# Substitutions in a minibinder against bis(5'-nucleosyl)-tetraphosphatase

The target is bis(5'-nucleosyl)-tetraphosphatase (symmetrical) from an Acholeplasmataceae bacterium.

Target sequence: MKTAEEYKTILWHKYLQSGDRRIIHRYLHSLAVARACEELIDRFSLPVDREKALVAAVLHDYAKFEKPERLLELARQHGVEEKIKKYGPKTWHALLGHYVIMEELGIDDPVILNAVRWHTTGSLEMDLTAEVIFLADFIDDTRLSDVVKEVREAARIDFRKAIAQKIKKKMIDLNNYSQEQIALYNKYSEVQWKS

Starting binder sequence: MKSEKMEKFLEKAKKKIKKAKEKLEKKFKALKSSDGKFSNSDKYYDALDEAINEILEELFDEMMAAGFTPDDMLEFQRRLRRYFQ

Co-folded model of the target and the binder:
Amino acid sequence: MKTAEEYKTILWHKYLQSGDRRIIHRYLHSLAVARACEELIDRFSLPVDREKALVAAVLHDYAKFEKPERLLELARQHGVEEKIKKYGPKTWHALLGHYVIMEELGIDDPVILNAVRWHTTGSLEMDLTAEVIFLADFIDDTRLSDVVKEVREAARIDFRKAIAQKIKKKMIDLNNYSQEQIALYNKYSEVQWKS
Amino acid sequence: MKSEKMEKFLEKAKKKIKKAKEKLEKKFKALKSSDGKFSNSDKYYDALDEAINEILEELFDEMMAAGFTPDDMLEFQRRLRRYFQ
Repeated sequence: MKTAEEYKTILWHKYLQSGDRRIIHRYLHSLAVARACEELIDRFSLPVDREKALVAAVLHDYAKFEKPERLLELARQHGVEEKIKKYGPKTWHALLGHYVIMEELGIDDPVILNAVRWHTTGSLEMDLTAEVIFLADFIDDTRLSDVVKEVREAARIDFRKAIAQKIKKKMIDLNNYSQEQIALYNKYSEVQWKS
Repeated sequence: MKSEKMEKFLEKAKKKIKKAKEKLEKKFKALKSSDGKFSNSDKYYDALDEAINEILEELFDEMMAAGFTPDDMLEFQRRLRRYFQ
């Protein structure tokens, strides 16, 4: 398996090929997520494969600049087109990103693929590594919002509480109170969501 | 000289972000609570994040042209965050 540092170089060249104007911002975000990932692992002594977590952090937005028609074709090829169409296009790079890194980079490690797949929506299927990337993506250094500050402060003292706070914030912001999101929140929260 | 250029970019970013924050606070004044804080309004914070990202996109192009590496720009972002936190 390539190292996280080797994948940083690969990611940069992937983004250069996209022709998008904002590749520097997105690349720096991925590096900031990797940094936040390291801080979480160290702070809580999390029993994860550190290198796999860093690779997942670096690659979580690998598909960010993919054209929608390619993402839809991948969804169709894997029989998930109707499932992913229930989500806004902004989440497709995450939900289908694991297929892109499998195809282009030959990564078949389920720990890395799961963390990439669920980094935006979360899932009851998240393992500890996916939970780290899910939280790191929200609290990375590129956000100055006071809302992110509250979750970032929680992440200093209580890993699972910080995850619950992210989920709650996203439920409110997206007006998404589905049974799936409520169950996800309840998995991490000491206080159950009552509807 | 790179250190001097870094400080110039940091000061430029700080000034632009302060102006953007001041402008948005006026625009969203009605959302403030009586203690002068925004009462958990995502519209203000989302607008602030978008304005900051726009400012940084312009500066990153300039920094890259000036020979700054991604590691330099990540350090720039970290210093900027700590200044505003």

All structures here are predicted, and every binding outcome is computed from them rather than measured.

## Glutamate 57 to methionine, arginine 78 to asparagine, arginine 81 to isoleucine

What follows from removing these charges from the binder's second and third helices?

Predicted affinity is far lower, so the starting design remains the current lead. Originally, binder Glu57 forms a salt bridge with target Arg22, binder Arg78 sits near target Arg35, and binder Arg81 rests against target Asp141, Leu144 and Arg152. The variant cannot be placed reliably on the target, so its contacts offer no explanation.

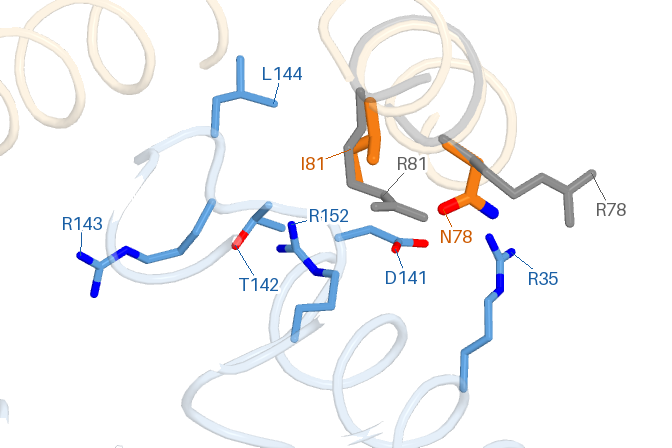
Arginine 81 to isoleucine and arginine 78 to asparagine are overlaid on the earlier pose near target Arg35, Asp141 and Arg152, with old side chains gray, new ones orange and target residues blue. Each close-up shows one of several predicted models, with close polar atoms joined by dashes; the description keeps to bonds found in a majority of the models.

## Methionine 64 to phenylalanine

How does an aromatic ring fare late in helix 2?

Predicted affinity is about the same, and methionine stays. Either side chain lies against target Ile24, so the ring apparently adds little to an existing hydrophobic contact.

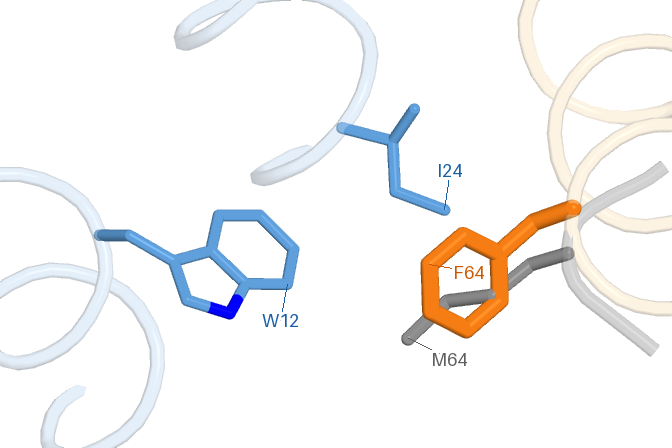
Methionine 64 to phenylalanine is shown beside target Trp12 and Ile24.

## Asparagine 53 to aspartate

Does it matter if this helix 2 amide becomes an acid?

The variant is a better predicted binder and becomes the current lead. Asparagine simply touches target His25, whereas aspartate also hydrogen-bonds to it. Nearby, binder Glu50 gains a salt bridge with target Arg22. A carboxylate is a good hydrogen-bond acceptor, and its charge probably suits this arginine-rich stretch of the target.

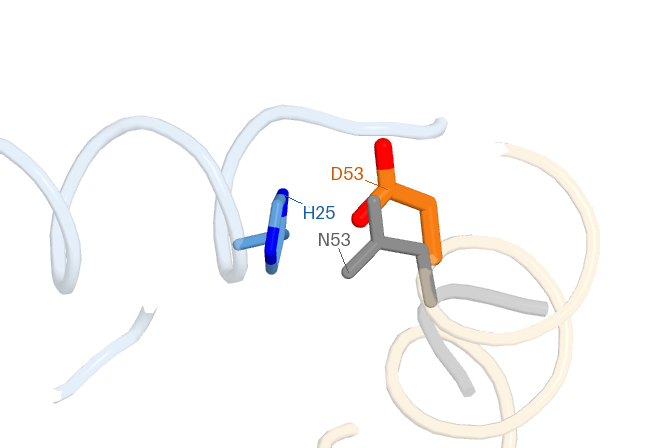
Asparagine 53 to aspartate is shown with target His25.

## Tyrosine 45 to phenylalanine, phenylalanine 60 to isoleucine, arginine 81 to lysine

What comes of smaller side chains at these sites in helices 2 and 3?

Predicted affinity is lower, and the current lead stands. Binder position 45 still meets target Val147. However, binder Ile60 loses the ring's contact with target His25, and binder Lys81 keeps a salt bridge to target Asp141 but no longer reaches Leu144. Reduced surface coverage may be responsible, though no substitution is tested alone.

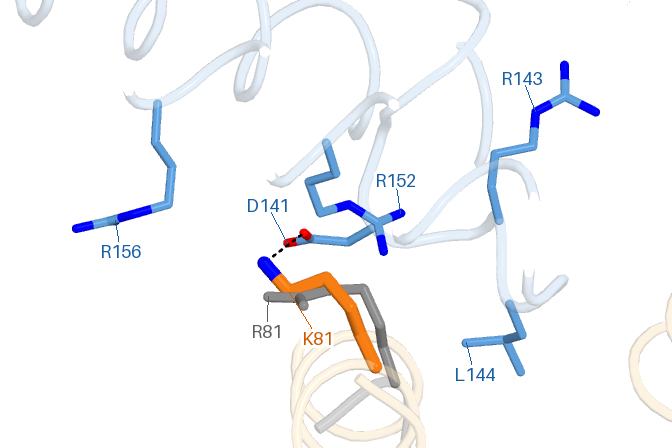
Arginine 81 to lysine appears among target Asp141, Leu144, Arg152 and Arg156.

## Tyrosine 45 to phenylalanine, aspartate 53 to glutamate, glutamate 57 to glutamine

How do these conservative substitutions along helix 2 add up?

They give higher predicted affinity, and all are carried forward. The longer binder Glu53 trades the hydrogen bond to target His25 for a salt bridge with Arg22. Binder Gln57 hydrogen-bonds to the backbone of target His25, which glutamate only rested against, and also meets Arg21 and Ile24. Binder Phe45 has no lasting contact here, whereas tyrosine touched target Val147. The polar pair is therefore the likelier source of the gain.

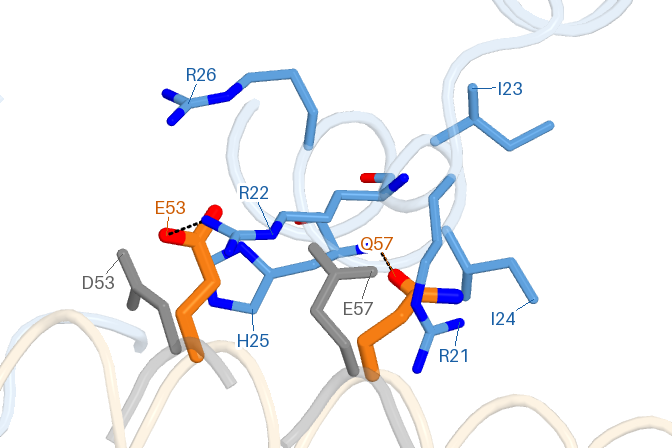
Glutamate 57 to glutamine and aspartate 53 to glutamate are shown along target Arg21 through Arg26.

## Leucine 74 to isoleucine

What happens when a helix 3 leucine is replaced by its isomer?

The result is a much poorer predicted binder, so leucine stays. Binder Leu74 nestles against target Leu31 and Ala32 while its backbone hydrogen-bonds to Arg35. Isoleucine touches target Leu28 and Leu31 instead, without that bond, and binder Arg78 loses target Arg35 and Glu39. Both isomers are hydrophobic, which points to shape: branching next to the backbone may seat the helix differently.

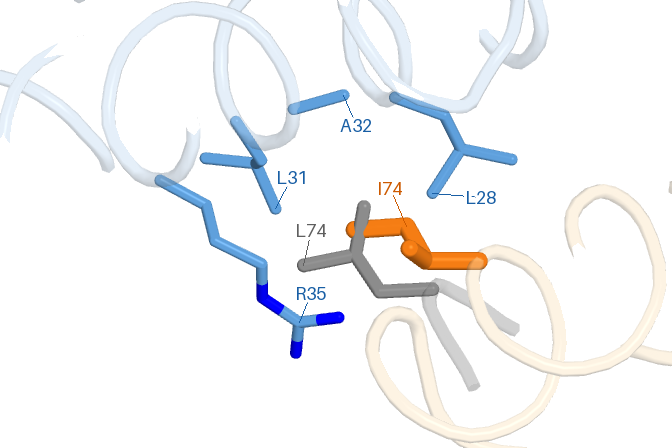
Leucine 74 to isoleucine is shown with target Leu28, Leu31, Ala32 and Arg35.

## Glutamate 53 to glutamine, glutamate 54 to tryptophan, aspartate 61 to tryptophan, leucine 74 to serine

What is the effect of replacing these helix 2 acids while putting serine in helix 3?

Predicted affinity is lower, and the variant is dropped. Binder Trp61 reaches target Arg21, Ile23 and Ile24, where aspartate only grazed Ile24. But binder Gln53 and Trp54 give up the salt bridges to the target's Arg21–Arg22 loop, and binder Ser74 loses target Leu31 and Ala32. Those losses plausibly outweigh the added surface.

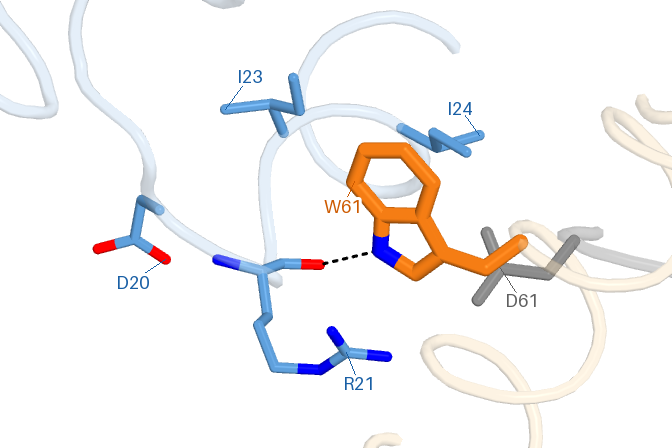
Aspartate 61 to tryptophan appears beside target Arg21, Ile23 and Ile24.

## Glutamate 53 to tyrosine, leucine 74 to valine, glutamine 77 to asparagine, arginine 78 to tyrosine

How do new tyrosines combine with shorter side chains in helix 3?

This variant has far lower predicted affinity and is not kept. Binder Tyr53 exchanges the salt bridge with target Arg22 for a hydrogen bond to its backbone. Binder Val74 retains only target Leu31, binder Asn77 shifts from target Thr142 to Asp141, and binder Tyr78 cannot form arginine's salt bridges. Valine branches like isoleucine, making it a suspect, although the effects cannot be separated.

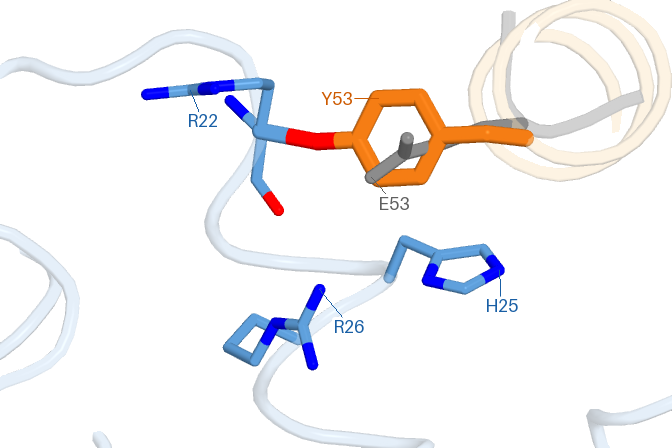
Glutamate 53 to tyrosine is shown with target Arg22, His25 and Arg26.

## Proline 70 to phenylalanine

What does a large aromatic side chain do near the start of helix 3?

It makes a better predicted binder, which takes over as the current lead. Proline only brushes target Leu28 and Leu31, while phenylalanine settles against Trp12, Tyr27 and Leu28. The ring probably helps by covering an aromatic, hydrophobic patch largely beyond proline's reach.

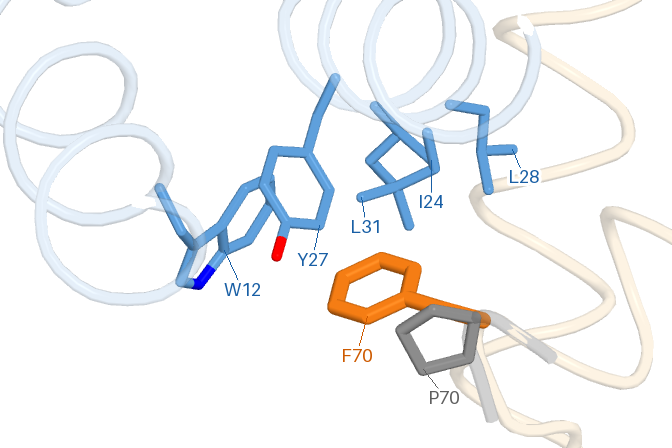
Proline 70 to phenylalanine appears among target Trp12, Tyr27, Leu28 and Leu31.

## Methionine 64 to tyrosine

Does a ring bearing a hydroxyl make a difference at this helix 2 site?

Predicted affinity is essentially unchanged, so methionine remains. Tyrosine keeps the contact with target Ile24, although binder Gln57 loses its hold on that residue. As with phenylalanine, an aromatic side chain shows no advantage here.

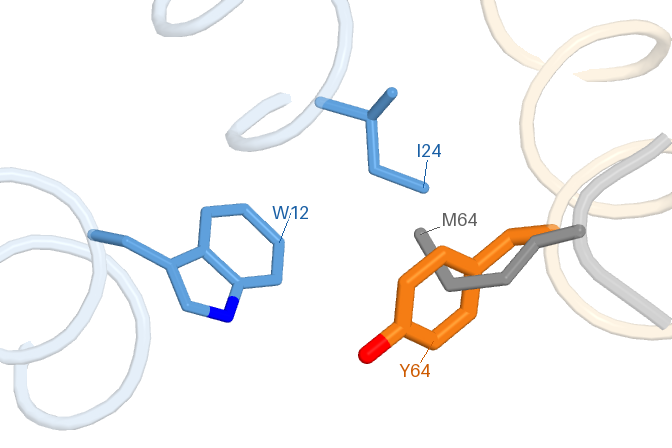
Methionine 64 to tyrosine is shown beside target Trp12 and Ile24.

## Aspartate 61 to lysine

How does the design respond to a charge reversal in helix 2?

The variant is a comparable predicted binder and is not adopted. Lysine lies more fully against target Ile24 than aspartate does, but neither forms a salt bridge with the target, which may be why the sign of the charge matters little.

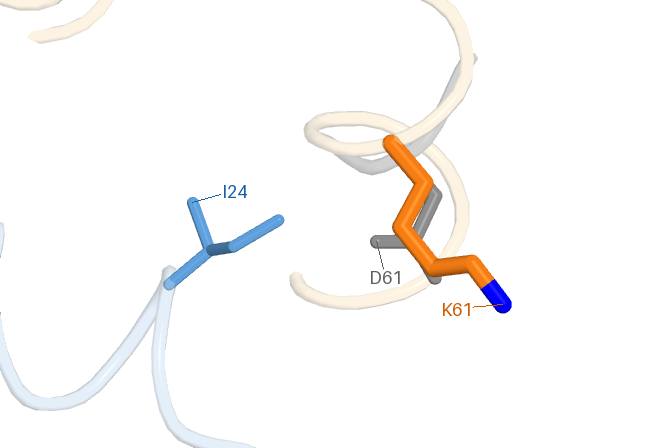
Aspartate 61 to lysine is shown with target Ile24.

## Arginine 78 to leucine

What if this charged helix 3 residue becomes hydrophobic?

Predicted affinity holds about level, and arginine is retained. Leucine still touches target Asp141 but forfeits the salt bridges to it and Glu39. It also removes a positive charge near target Arg35, which may compensate. The backbone hydrogen bond from binder Leu74 disappears too, suggesting that lost polar contacts alone do not explain the earlier result with Ile74.

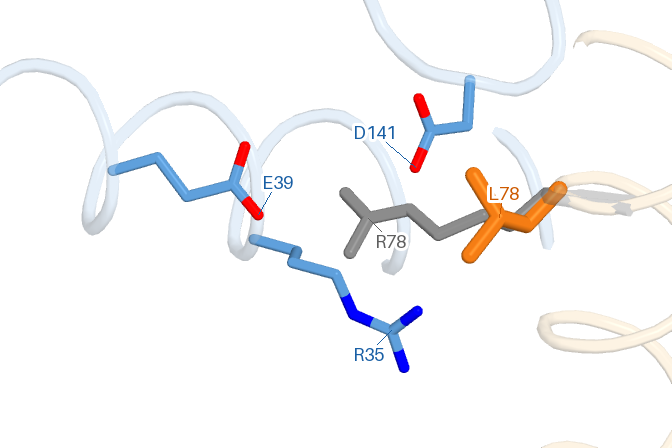
Arginine 78 to leucine appears with target Arg35, Glu39 and Asp141.

## Aspartate 46 to glutamine, aspartate 61 to valine, leucine 74 to phenylalanine, glutamine 85 to leucine

How does a less polar set spanning helix 2, helix 3 and the C-terminus fare?

It yields a far poorer predicted binder, leaving the current lead in place. Binder positions 46 and 61 make only glancing contact before and after. Binder Phe74 meets target Ala32 and Arg35 but loses Leu28 and Leu31. Binder Leu85 lacks glutamine's hydrogen bonds to target Leu144, Ser145, Lys149 and Arg152. Either of these disruptions could account for the drop.

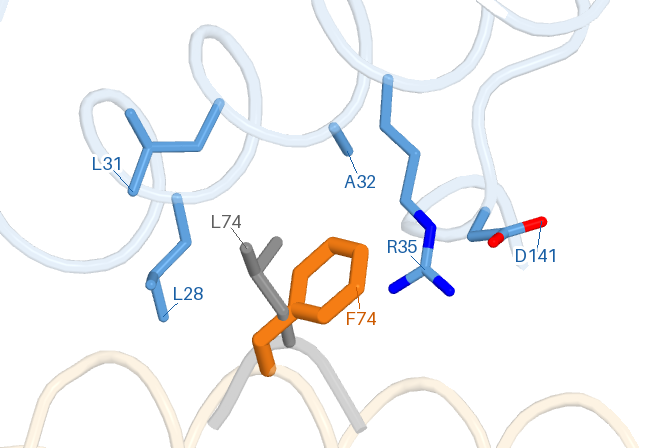
Leucine 74 to phenylalanine is shown among target Leu28, Leu31, Ala32 and Arg35.

## Glutamate 54 to aspartate, leucine 56 to glutamine, arginine 81 to serine, glutamine 85 to aspartate

What do these polar replacements in helices 2 and 3 and at the C-terminus bring?

Predicted affinity is higher, and the variant becomes the current lead. Binder Asp54 preserves the salt bridges to target Arg21 and Arg22. Where leucine merely touched target His25, binder Gln56 hydrogen-bonds to it and to the target's Thr142 backbone.

Binder Ser81 removes a positive charge beside target Arg152 and hydrogen-bonds to that residue and Asp141. Binder Asp85 replaces glutamine's hydrogen bonds with salt bridges to target Arg152 and Arg156. Better charge matching and new hydrogen bonds probably contribute, but the credit belongs to the set.

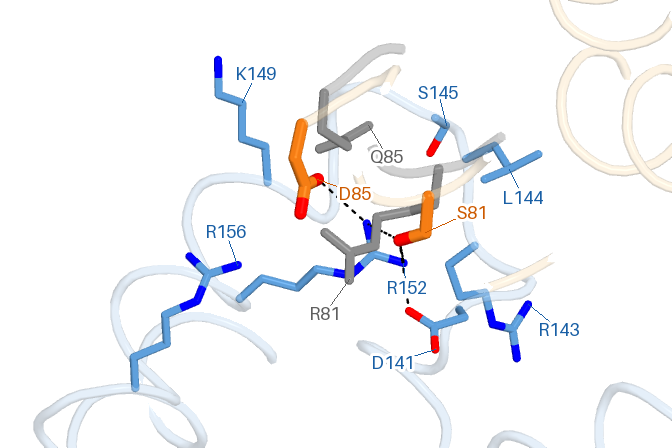
Glutamine 85 to aspartate and arginine 81 to serine appear near target Asp141, Arg152 and Arg156.

## Glutamate 25 to leucine, glutamate 53 to alanine, phenylalanine 60 to methionine, leucine 74 to glycine

Where do these substitutions across all three helices leave the design?

It is a poorer predicted binder, and none is kept. Binder Leu25 removes a negative charge near target Asp146, which ought to be favorable. However, binder Ala53 loses the salt bridges to target Arg22 and Arg26, binder Met60 loses target His25, and binder Gly74 has no side chain to set against target Leu28, Leu31 and Ala32. Together these losses seem to exceed any relief from repulsion.

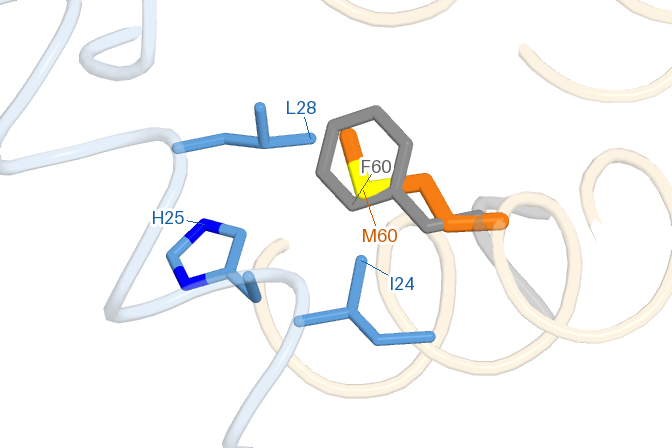
Phenylalanine 60 to methionine is shown with target Ile24, His25 and Leu28.

## Isoleucine 52 to leucine

Does moving a side-chain branch matter in helix 2?

Predicted affinity stays much the same, and isoleucine is kept. Both isomers rest on target Leu144 and Ser145, so this loop contact seems more forgiving of shape than the site around binder Leu74. Binder Gln56 loses its hydrogen bond to target His25 without evident cost.

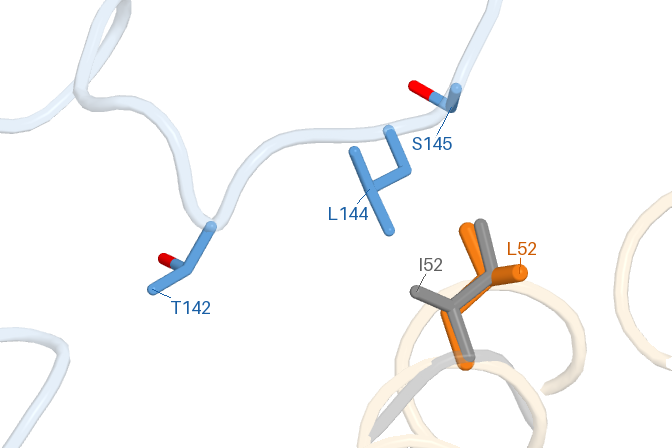
Isoleucine 52 to leucine appears beside target Thr142, Leu144 and Ser145.

## Aspartate 42 to glutamine

What results from neutralizing an acid early in helix 2?

The variant is a similar predicted binder, so the current lead stands. Both side chains only skim target Asp173 and Leu174, which suggests a peripheral position with little influence.

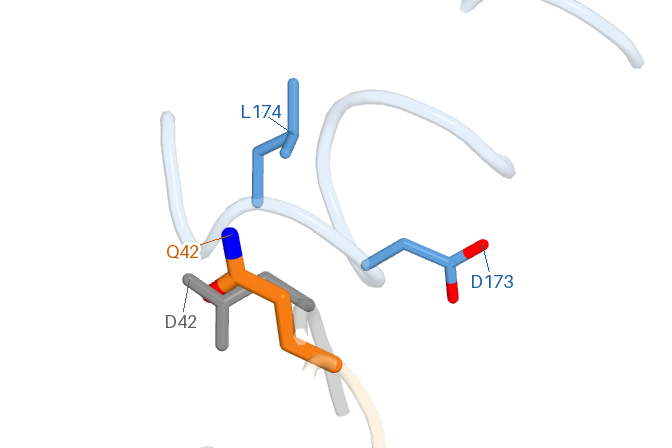
Aspartate 42 to glutamine is shown near target Asp173 and Leu174.

## Lysine 32 to leucine

How does a hydrophobic residue fare in this binder loop?

There is no appreciable change in predicted affinity, and lysine stays. Neither residue makes sustained contact with the target, which probably explains the indifference.

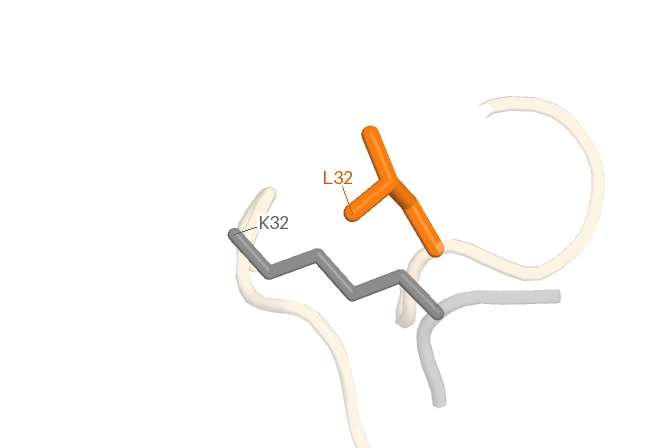
Lysine 32 to leucine is shown with no target residue close enough to draw.

## The resulting design

The best design overall is the variant that introduces Asp54, Gln56, Ser81 and Asp85 into the binder, carrying Phe45, Glu53, Gln57 and Phe70 from earlier leads. Its predicted affinity is far higher than the starting design's, and its interface is modelled with confidence.

Final binder sequence: MKSEKMEKFLEKAKKKIKKAKEKLEKKFKALKSSDGKFSNSDKYFDALDEAIEDIQQELFDEMMAAGFTFDDMLEFQRRLSRYFD

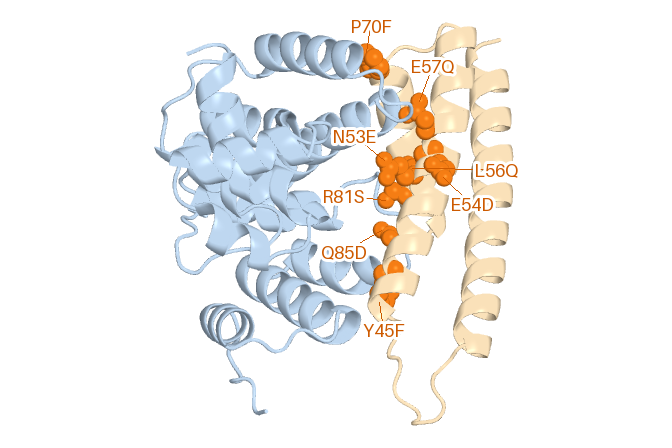
The whole final complex shows the target in pale blue and the binder in pale orange, with side chains that differ from the start as orange spheres.

## What this target wants from a binder

The predictions favor well-fitted hydrophobic side chains along the target surface formed by Trp12, Ile24, Tyr27, Leu28, Leu31 and Ala32. The clearest cases are binder Phe70 and Leu74, each supported by a lone substitution. Binder Phe60 also seems worth keeping, although it is only ever replaced alongside other residues.

Around target Arg21, Arg22, His25 and Arg26, they favor acids at binder positions 53 and 54, with hydrogen-bonding glutamines at 56 and 57. Near target Arg152 and Arg156, they favor a small polar residue at binder position 81 and an acid at 85. Apart from the acid at 53, these preferences rest on grouped substitutions.

Binder positions 32, 42, 52, 61, 64 and 78 tolerate the single replacements tried, with no predicted gain. The changes to avoid are removing the acid at binder position 53 and, above all, replacing binder Leu74: every variant that does either is a poorer predicted binder, even when the only change is leucine to isoleucine.